Q: The target is an exonuclease domain-containing protein from Alphaproteobacteria, possibly just one domain of it.

Target sequence: MARALEAMGGYRVIRKLVPPEISANPRPGFPRVGVIVDTETTGLNHRTDEVVEIGAVSFTFNEAGEFGDVIGIYGGLQQPSVSIPAAITKLTGITDDMVAGQSIDLRQLELVVGPADLIIAHNAGFDRPFCERLSGTFGAKAWPNVAFRSVRSIGAGRFYTTEWFRA

Starting minibinder: HHHDDDYDEDFELIIAIMASLMERFARYAEENGDENAEAFREALREFAREVAENPNDPEKLRRAMRNLLRFFFRHFFFRRRRQ

Computed backbone of the complex, before any changes:
């Protein structure tokens, strides 16, 4: 899901998604799964606006917080029920023509997200409600804001985090 | 929470995980000759610099992580077209 425009005066339309040292089998010793996620939307209001693009990368880690391997990648476009506002197209580069007839493959997205118990987004307060409306799989996950807190505080505050990440 | 430093251990853990994950993508981009590889390496170096220089400034660290994640998704993951 990438563009390449520069070589031909606008033909650089593809960004390569380059997975790191991907093996068929993740290393043992990294039993935890996390996901980073980002969305593009038609606006700021999760109740009335819609996701037009989602990207998700799943990875393994351990209780000491050491990164294991990348184990899943999903990216997809989705046609919203209304035309994309021109201001959004200017910010994102996503046009009605690009999303026409496209839909997010919820099955593939859920395969990437489902194993995770931790979801990281640069602005979880924004992305979480949009993602939850898209798929219920996001609803039972821990979503630390970049502010590094969990609102599921039963065992999730300082004590929960300390116990989970200590060997 | 007015005690963000009460979660510094967890924030440092997430920073370390993200740095390692992004380093893995940076290495792959370099190895495959991706045209954004140098720019991404520089974004990652800036992130590392912010962490080293501001270990007790959560707002700067949050902004640094936000910038790194936005760079990653925009340049290596999301498809973009310019007119």
């Amino acid at each position: 899901m990438a563009r390449a425009l520069e070589a031909m005066g606008g033909y650089r339309v593809i960004r390569k998604l380059v997975p790191p040292e991907i093996s068929a089998n993740p290393r043992p010793g990294f039993p935890r799964v996390g996901v980073i996620v980002d969305t593009e939307t038609t606006g700021l209001n999760h109740r009335t606006d819609e996701v037009v693009e989602i990207g998700a990368v799943s990875f393994t880690f351990n209780e000491a917080g050491e990164f294991g391997d990348v184990i899943g990648i999903y990216g997809g476009l989705q046609q919203p029920s209304v035309s994309i506002p021109a201001a959004i197209t200017k910010l994102t580069g996503i046009t009605d023509d690009m999303v026409a007839g496209q839909s997010i493959d919820l099955r593939q997205l859920e395969l990437v997200v489902g194993p995770a118990d931790l979801i990281i987004a640069h602005n979880a307060g924004f992305d979480r409600p949009f993602c939850e409306r898209l798929s219920g799989t996001f609803g039972a996950k821990a979503w630390p804001n970049v502010a590094f807190r969990s609102v599921r505080s039963i065992g999730a505050g300082r004590f929960y985090t300390t116990e989970w990440f200590r060997a | 929470h007015h005690h963000d430093d009460d979660y510094d251990e967890d924030f440092e853990l997430i920073i370390a995980i993200m740095a390692s994950l992004m380093e893995r993508f940076a290495r792959y981009a370099e190895e495959n000759g991706d045209e954004n590889a140098e720019a991404f390496r520089e974004a990652l170096r800036e992130f590392a610099r912010e962490v080293a220089e501001n270990p007790n400034d959560p707002e700067k660290l949050r902004r640094a992580m936000r910038n790194l994640l936005r760079f990653f998704f925009r340049h290596f993951f999301f498809r973009r077209r310019r007119q």

A: All structures and binding outcomes here are computed predictions, with no experimental measurements behind them.

Q: What do R24M, F78N, R79Q and R80H do? In the binder's third helix, Phe78 lies against the target's Asp38, Glu40 and Glu53–Gly55, while Arg80 forms a salt bridge with Glu53.

A: Predicted affinity falls. Asn78 hydrogen-bonds to the target's Glu53, but the ring's broad packing and the salt bridge disappear. New contacts from binder Met24 and Gln79 apparently cannot compensate, so the starting design remains the current lead.

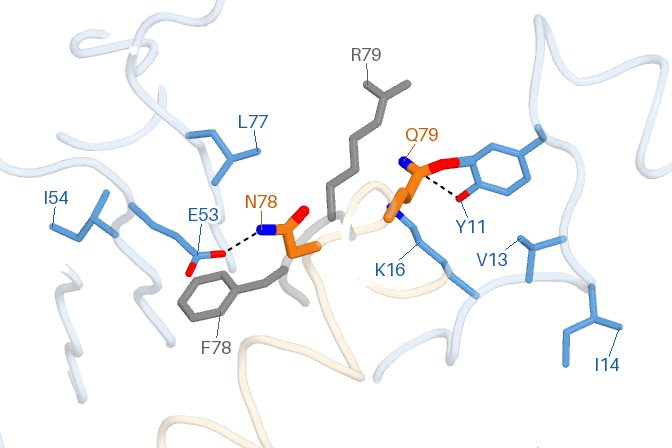
F78N and R79Q near the target's Lys16, Glu53 and Ile54, with old side chains gray, new ones orange and target residues blue. Here and below, any dashes link polar atoms that lie close in one sampled model; a bond that most other predictions lack is treated as absent in the text.

Q: And D10E, F76M, F77L and R80G? Binder Phe77 rests on the target's strand residues Gly55, Val57, Ile73 and Tyr74.

A: This variant lowers predicted affinity. Leu77 only grazes that surface, and Gly80 has no side chain for a salt bridge. These losses probably outweigh Glu10 reaching the target's Pro144 and Met76 its Leu17.

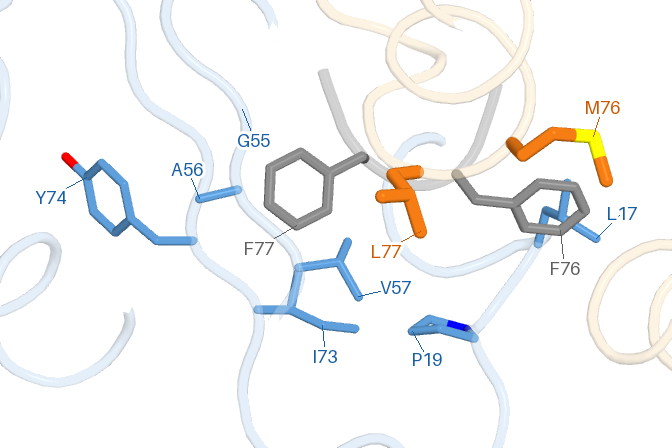
F77L and F76M with the target's Leu17, Val57, Ile73 and Tyr74.

Q: What about R66Q, R79E and R80K? Binder Arg66 touches the target's His122, and Arg80 bonds to both Glu53 and the Thr92 backbone.

A: Predicted affinity drops. Lys80 keeps the salt bridge and Glu79 adds one with the target's Lys16. However, the Thr92 hydrogen bond goes and Gln66 scarcely reaches His122, which may matter more than the extra charge pair.

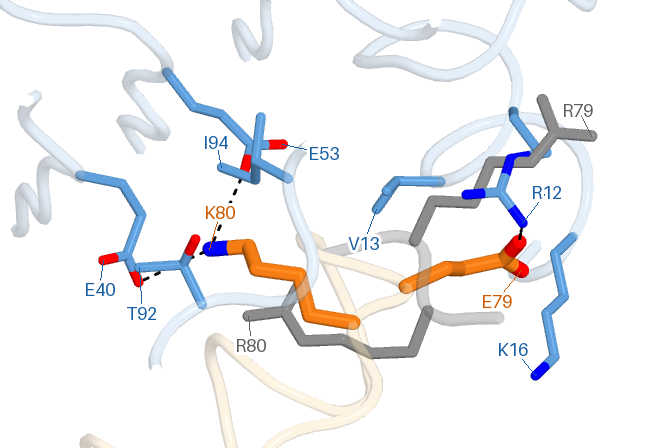
R80K and R79E near the target's Lys16, Glu53 and Thr92, with the old binder overlaid on the new pose.

Q: How do Y28D, R74K and F77Y fare? Tyr28, in the binder's first helix, covers the target's Val18–Pro20 loop, and Phe77 sits on the strands.

A: They bring predicted affinity down. Asp28 leaves the loop, while Tyr77 keeps the target's Val57 and Ile73 but loses Gly55 and Tyr74. Both largely nonpolar patches plausibly suit these more polar side chains less well.

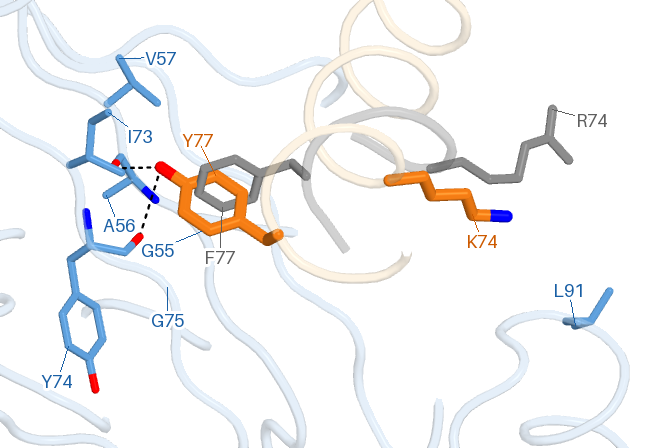
F77Y and R74K with the target's Gly55, Val57, Ile73 and Leu91.

Q: Take Y28F, L69A, R80F and R82K. Besides Tyr28 and Arg80, this changes Leu69, which contacts the target's Ile36 and His122 from helix three.

A: Predicted affinity falls sharply. Phe28 preserves the loop contacts, but Ala69 no longer reaches the target, and Phe80 trades the salt bridge for contact with its Lys16. A gap left by the leucine is one likely cost.

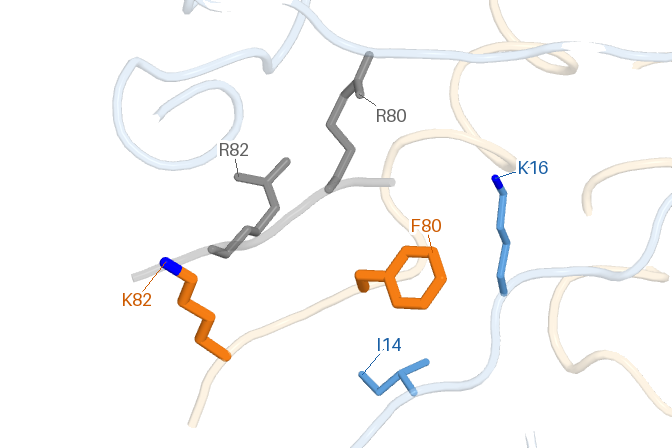
R80F and R82K near the target's Ile14 and Lys16, with the old binder overlaid on the new pose.

Q: What happens with D5E, H75Y and F78L? Of these binder residues, only Phe78 has steady contacts, around the target's Glu53.

A: There is a large fall in predicted affinity. Tyr75 finds the target's Met8 and Leu17, but Leu78 merely brushes Glu53. Being hydrophobic seems insufficient here without the ring's reach and flat face.

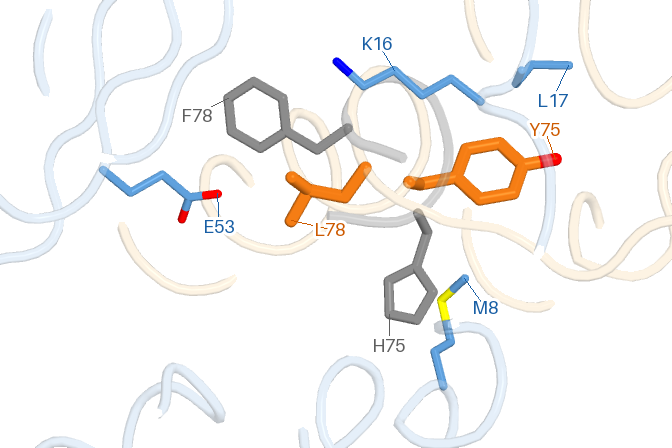
F78L and H75Y with the target's Met8, Leu17 and Glu53, with the old binder overlaid on the new pose.

Q: Consider M18V, D34H, R70Y and R80F. Binder Met18 touches the target's Ile36 and Ile120, Asp34 and Arg70 make only glancing contact, and Arg80 pairs with Glu53.

A: Predicted affinity rises, making this the current lead. Val18 retains the target's Ile120, His34 meets its Leu17, and Phe80 covers Leu17 and Pro19. As the pose shifts, binder Arg82 takes over the bonds to Glu53 and Thr92. Adding packing while keeping those bonds may explain the gain. The earlier R80F variant also changed Arg82 and Leu69, so neither isolates the mutation.

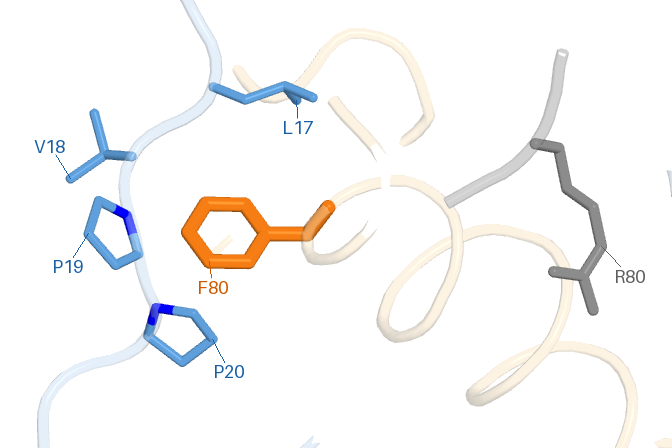
R80F beside the target's Leu17–Pro20, with the old binder overlaid on the new pose.

Q: On that lead, what do I15V, R24M and F78D do? Binder Ile15 touches the target's Trp164, Arg24 its Phe67, and Phe78 the patch around Glu53.

A: Predicted affinity drops steeply. Met24 still meets Phe67, but Val15 and Asp78 lose contact. Aspartate is probably repelled by the target's Asp38, Glu40 and Glu53.

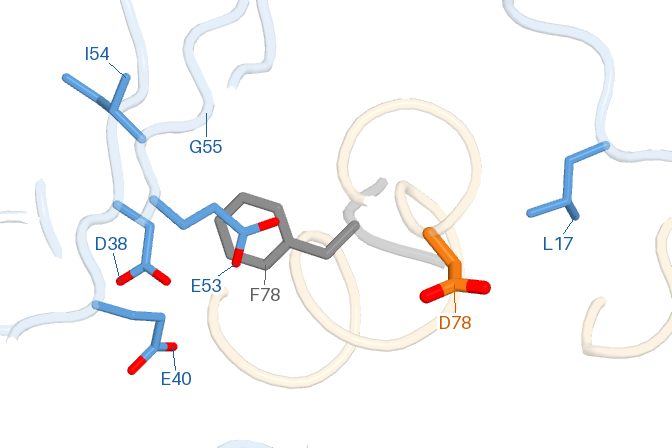
F78D with the target's Asp38, Glu40 and Glu53.

Q: And D6S, L21A and F78V? Alongside Phe78, this alters Leu21, a first-helix residue set against the target's Ile36, Phe59 and Phe67.

A: The loss in predicted affinity is large. Ala21 retains only Phe67, and Val78 has no lasting contact. Binder Arg79 gains salt bridges to the target's Glu40 and Glu53, but shrinking both hydrophobic side chains likely costs more.

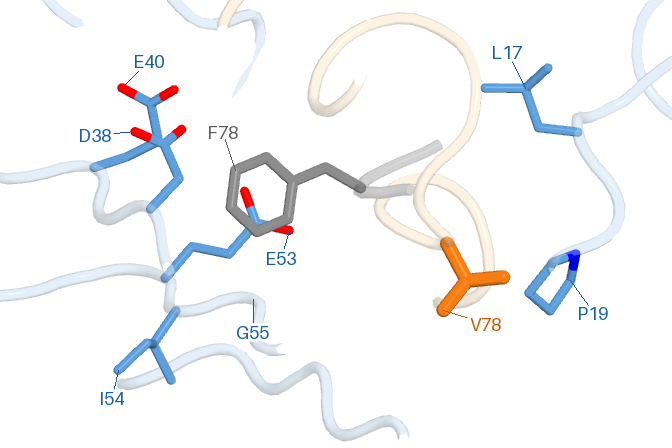
F78V with the target's Asp38, Glu40 and Glu53–Gly55.

Q: What of I15E, V51A and L69N? Binder Ile15 and second-helix Val51 both touch the target's Trp164, and Leu69 spans Ile36 and His122.

A: Predicted affinity declines. Glu15 and Ala51 leave the tryptophan, while Asn69 keeps only His122. Smaller or more polar side chains appear to cover these nonpolar groups poorly.

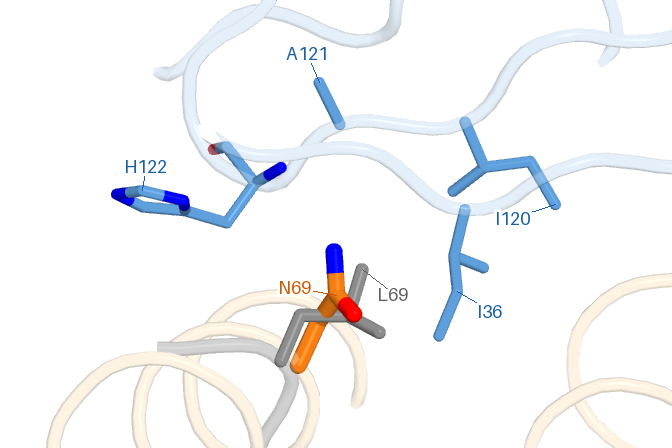
L69N with the target's Ile36 and Ile120–His122.

Q: How about F47K, L69A and F76V? Only Leu69 has steady target partners, Ile36 and His122.

A: Predicted affinity falls a long way, and no reliable pose emerges, so new contacts are unknown. Shortening Leu69 may contribute, and replacing the phenylalanines could disturb the binder's own fold.

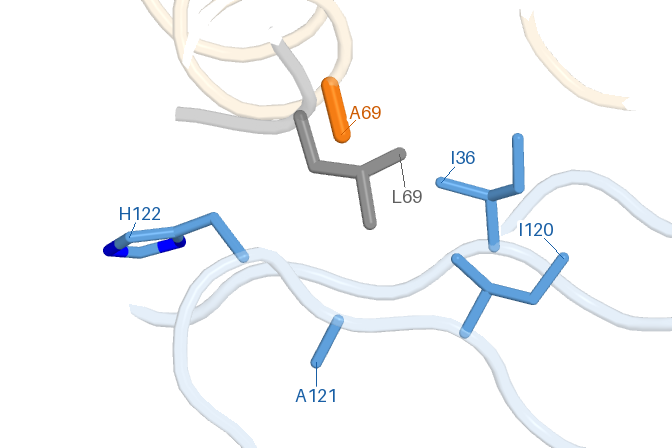
L69A with the target's Ile36 and Ile120–His122.

Q: What comes of R27Y, Y28A, L69F and F73Q? Binder Tyr28 touches the target's Pro20, Leu69 its Ile36 and His122, and third-helix Phe73 its Ile36–Asp38 and Gly55.

A: They cut predicted affinity heavily. Phe69 extends to the target's Ile120 and Ala121, but Gln73 holds only Asp38 and Ala28 hardly reaches the loop. Losing two aromatic rings may outweigh gaining one, leaving the worth of L69F unresolved.

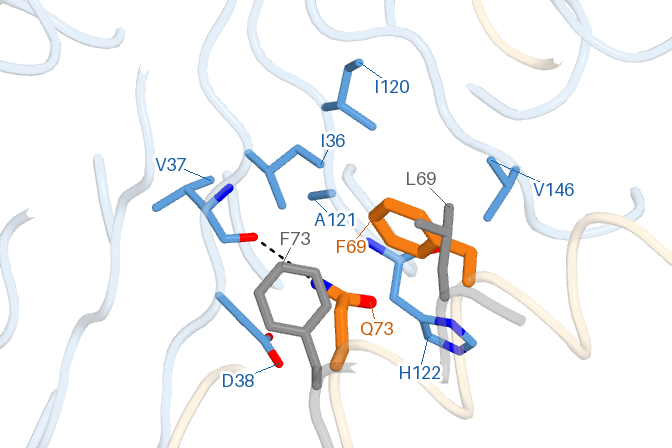
L69F and F73Q with the target's Ile36–Asp38 and His122, with the old binder overlaid on the new pose.

Q: And H3F, D6L, I17H and F78Y? Binder Ile17, in helix one, nestles against the target's Phe59, Phe61 and Gly65, while Phe78 covers the Glu53 patch.

A: Predicted affinity plunges, with no trustworthy pose to inspect. A polar histidine could fit badly among phenylalanines, or tyrosine's hydroxyl could crowd its site, but both are guesses.

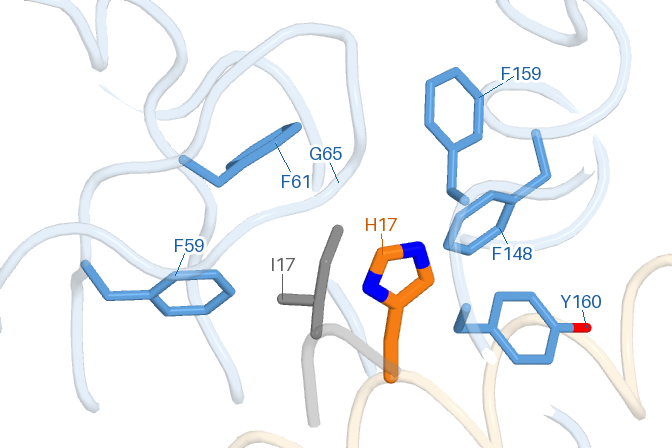
I17H with the target's Phe59, Phe61 and Gly65.

Q: What follows from F25L, F72V and F76M? Binder Phe25 contacts the target's Pro20, Val57 and Val70, and Phe72 its Ile36 and Val57.

A: A steep fall in predicted affinity. Leu25 keeps only Pro20, Val72 loses contact, and binder Phe77 and Phe78 also shed some packing. The larger rings probably fill the space between the helices and the target's strands.

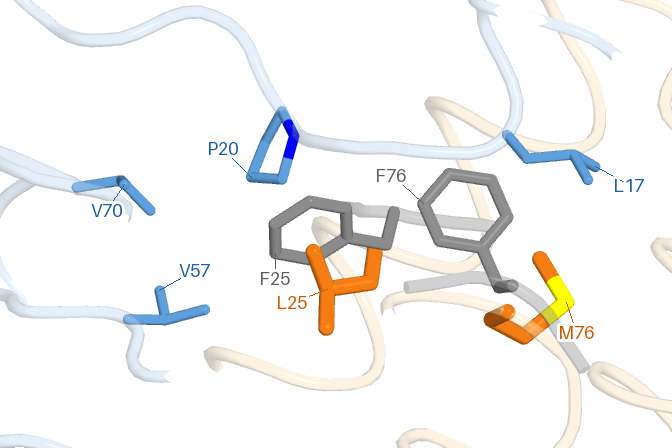
F25L and F76M with the target's Leu17, Pro20, Val57 and Val70.

Q: What about E31D, E35Q, L44K and F73Y? Only Phe73 steadily touches the target, at Ile36–Asp38 and Gly55.

A: Predicted affinity is far lower, and the pose is too uncertain to read. A buried hydroxyl on Tyr73, or Lys44 unsettling the binder's second helix, might be responsible.

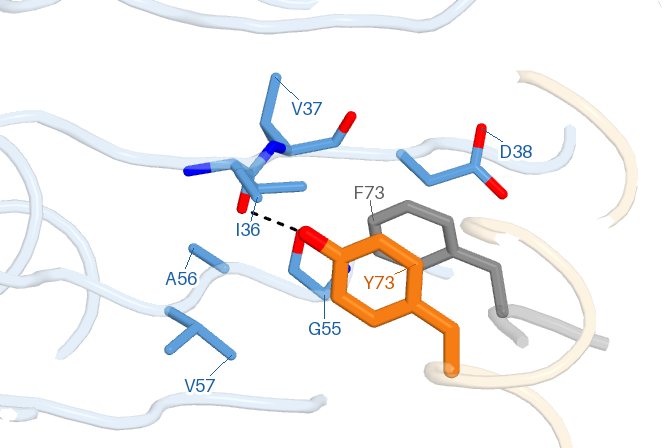
F73Y with the target's Ile36–Asp38 and Gly55–Val57.

Q: How do L13H, I17L, E35Y and F78R fare? Binder Leu13 skims the target's Ala64 and Gly65, Ile17 meets Phe59 and Phe61, and Phe78 covers the acidic patch.

A: Predicted affinity is about unchanged, and the current lead stays. Arg78 forms a salt bridge with the target's Glu53, His13 hydrogen-bonds to its Ala64 backbone, and Tyr35 reaches its Ile14. Binder Leu17 adds contact with the target's Phe67. Together these may offset the lost ring.

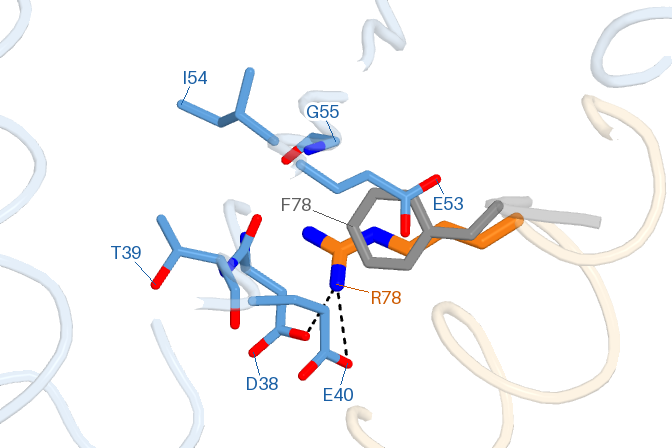
F78R with the target's Asp38, Glu40 and Glu53.

Q: And L13M, I17A and R24Q? In helix one, Leu13 grazes the target's Gly65 loop, Ile17 contacts Phe59, Phe61 and Gly65, and Arg24 touches Phe67 while sitting near the binder's own Arg27.

A: Predicted affinity rises, and this becomes the current lead. Met13 lies against the target's Phe61, Glu63 and Gly65. Ala17 gives up Phe59 but forms a backbone-to-backbone hydrogen bond with Gly65, perhaps because its small size lets the helix approach. Gln24 keeps Phe67 and may ease repulsion from Arg27. The individual contributions cannot be separated.

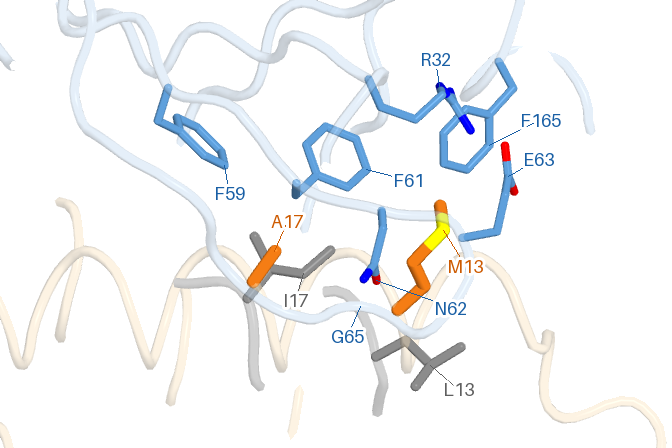
L13M and I17A with the target's Phe59, Phe61, Glu63 and Gly65.

Q: Which design is best overall?

A: That last variant, which carries M18V, D34H, R70Y and R80F along with L13M, I17A and R24Q. Its predicted affinity is far above the start's, and its interface is modelled with confidence.

Final sequence: HHHDDDYDEDFEMIIAAVASLMEQFARYAEENGHENAEAFREALREFAREVAENPNDPEKLRRAMRNLLYFFFRHFFFRFRRQ

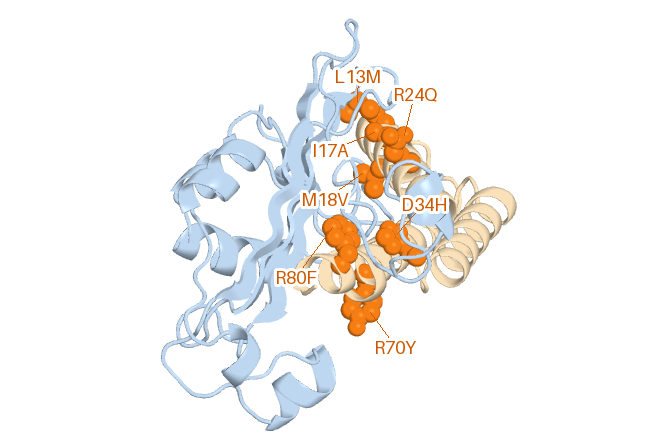
The final complex, with the target pale blue, the binder pale orange and side chains that differ from the start as orange spheres.

Q: What does this target want from a binder?

A: The predictions favor broad hydrophobic coverage of the target's strands, around Ile36, Gly55 and Val57. On the binder, that means phenylalanines at 25, 72, 73 and 77 and leucines at 21 and 69. Phe78 suits the patch around the target's Glu53, where arginine is the only replacement seen without a predicted loss.

At the edges, they favor aromatic binder residues at 28 and 80 against the target's Leu17–Pro20 loop, with Arg82 bonding to its Glu53 and Thr92. Binder Met13 with a small Ala17 fits the target's Phe61–Gly65 loop.

They disfavor shrinking the central hydrophobic residues or making them polar, adding hydroxyls to Phe73 or Phe77, and placing an acid at binder position 78. Since mutations always come in groups, these preferences remain inferences.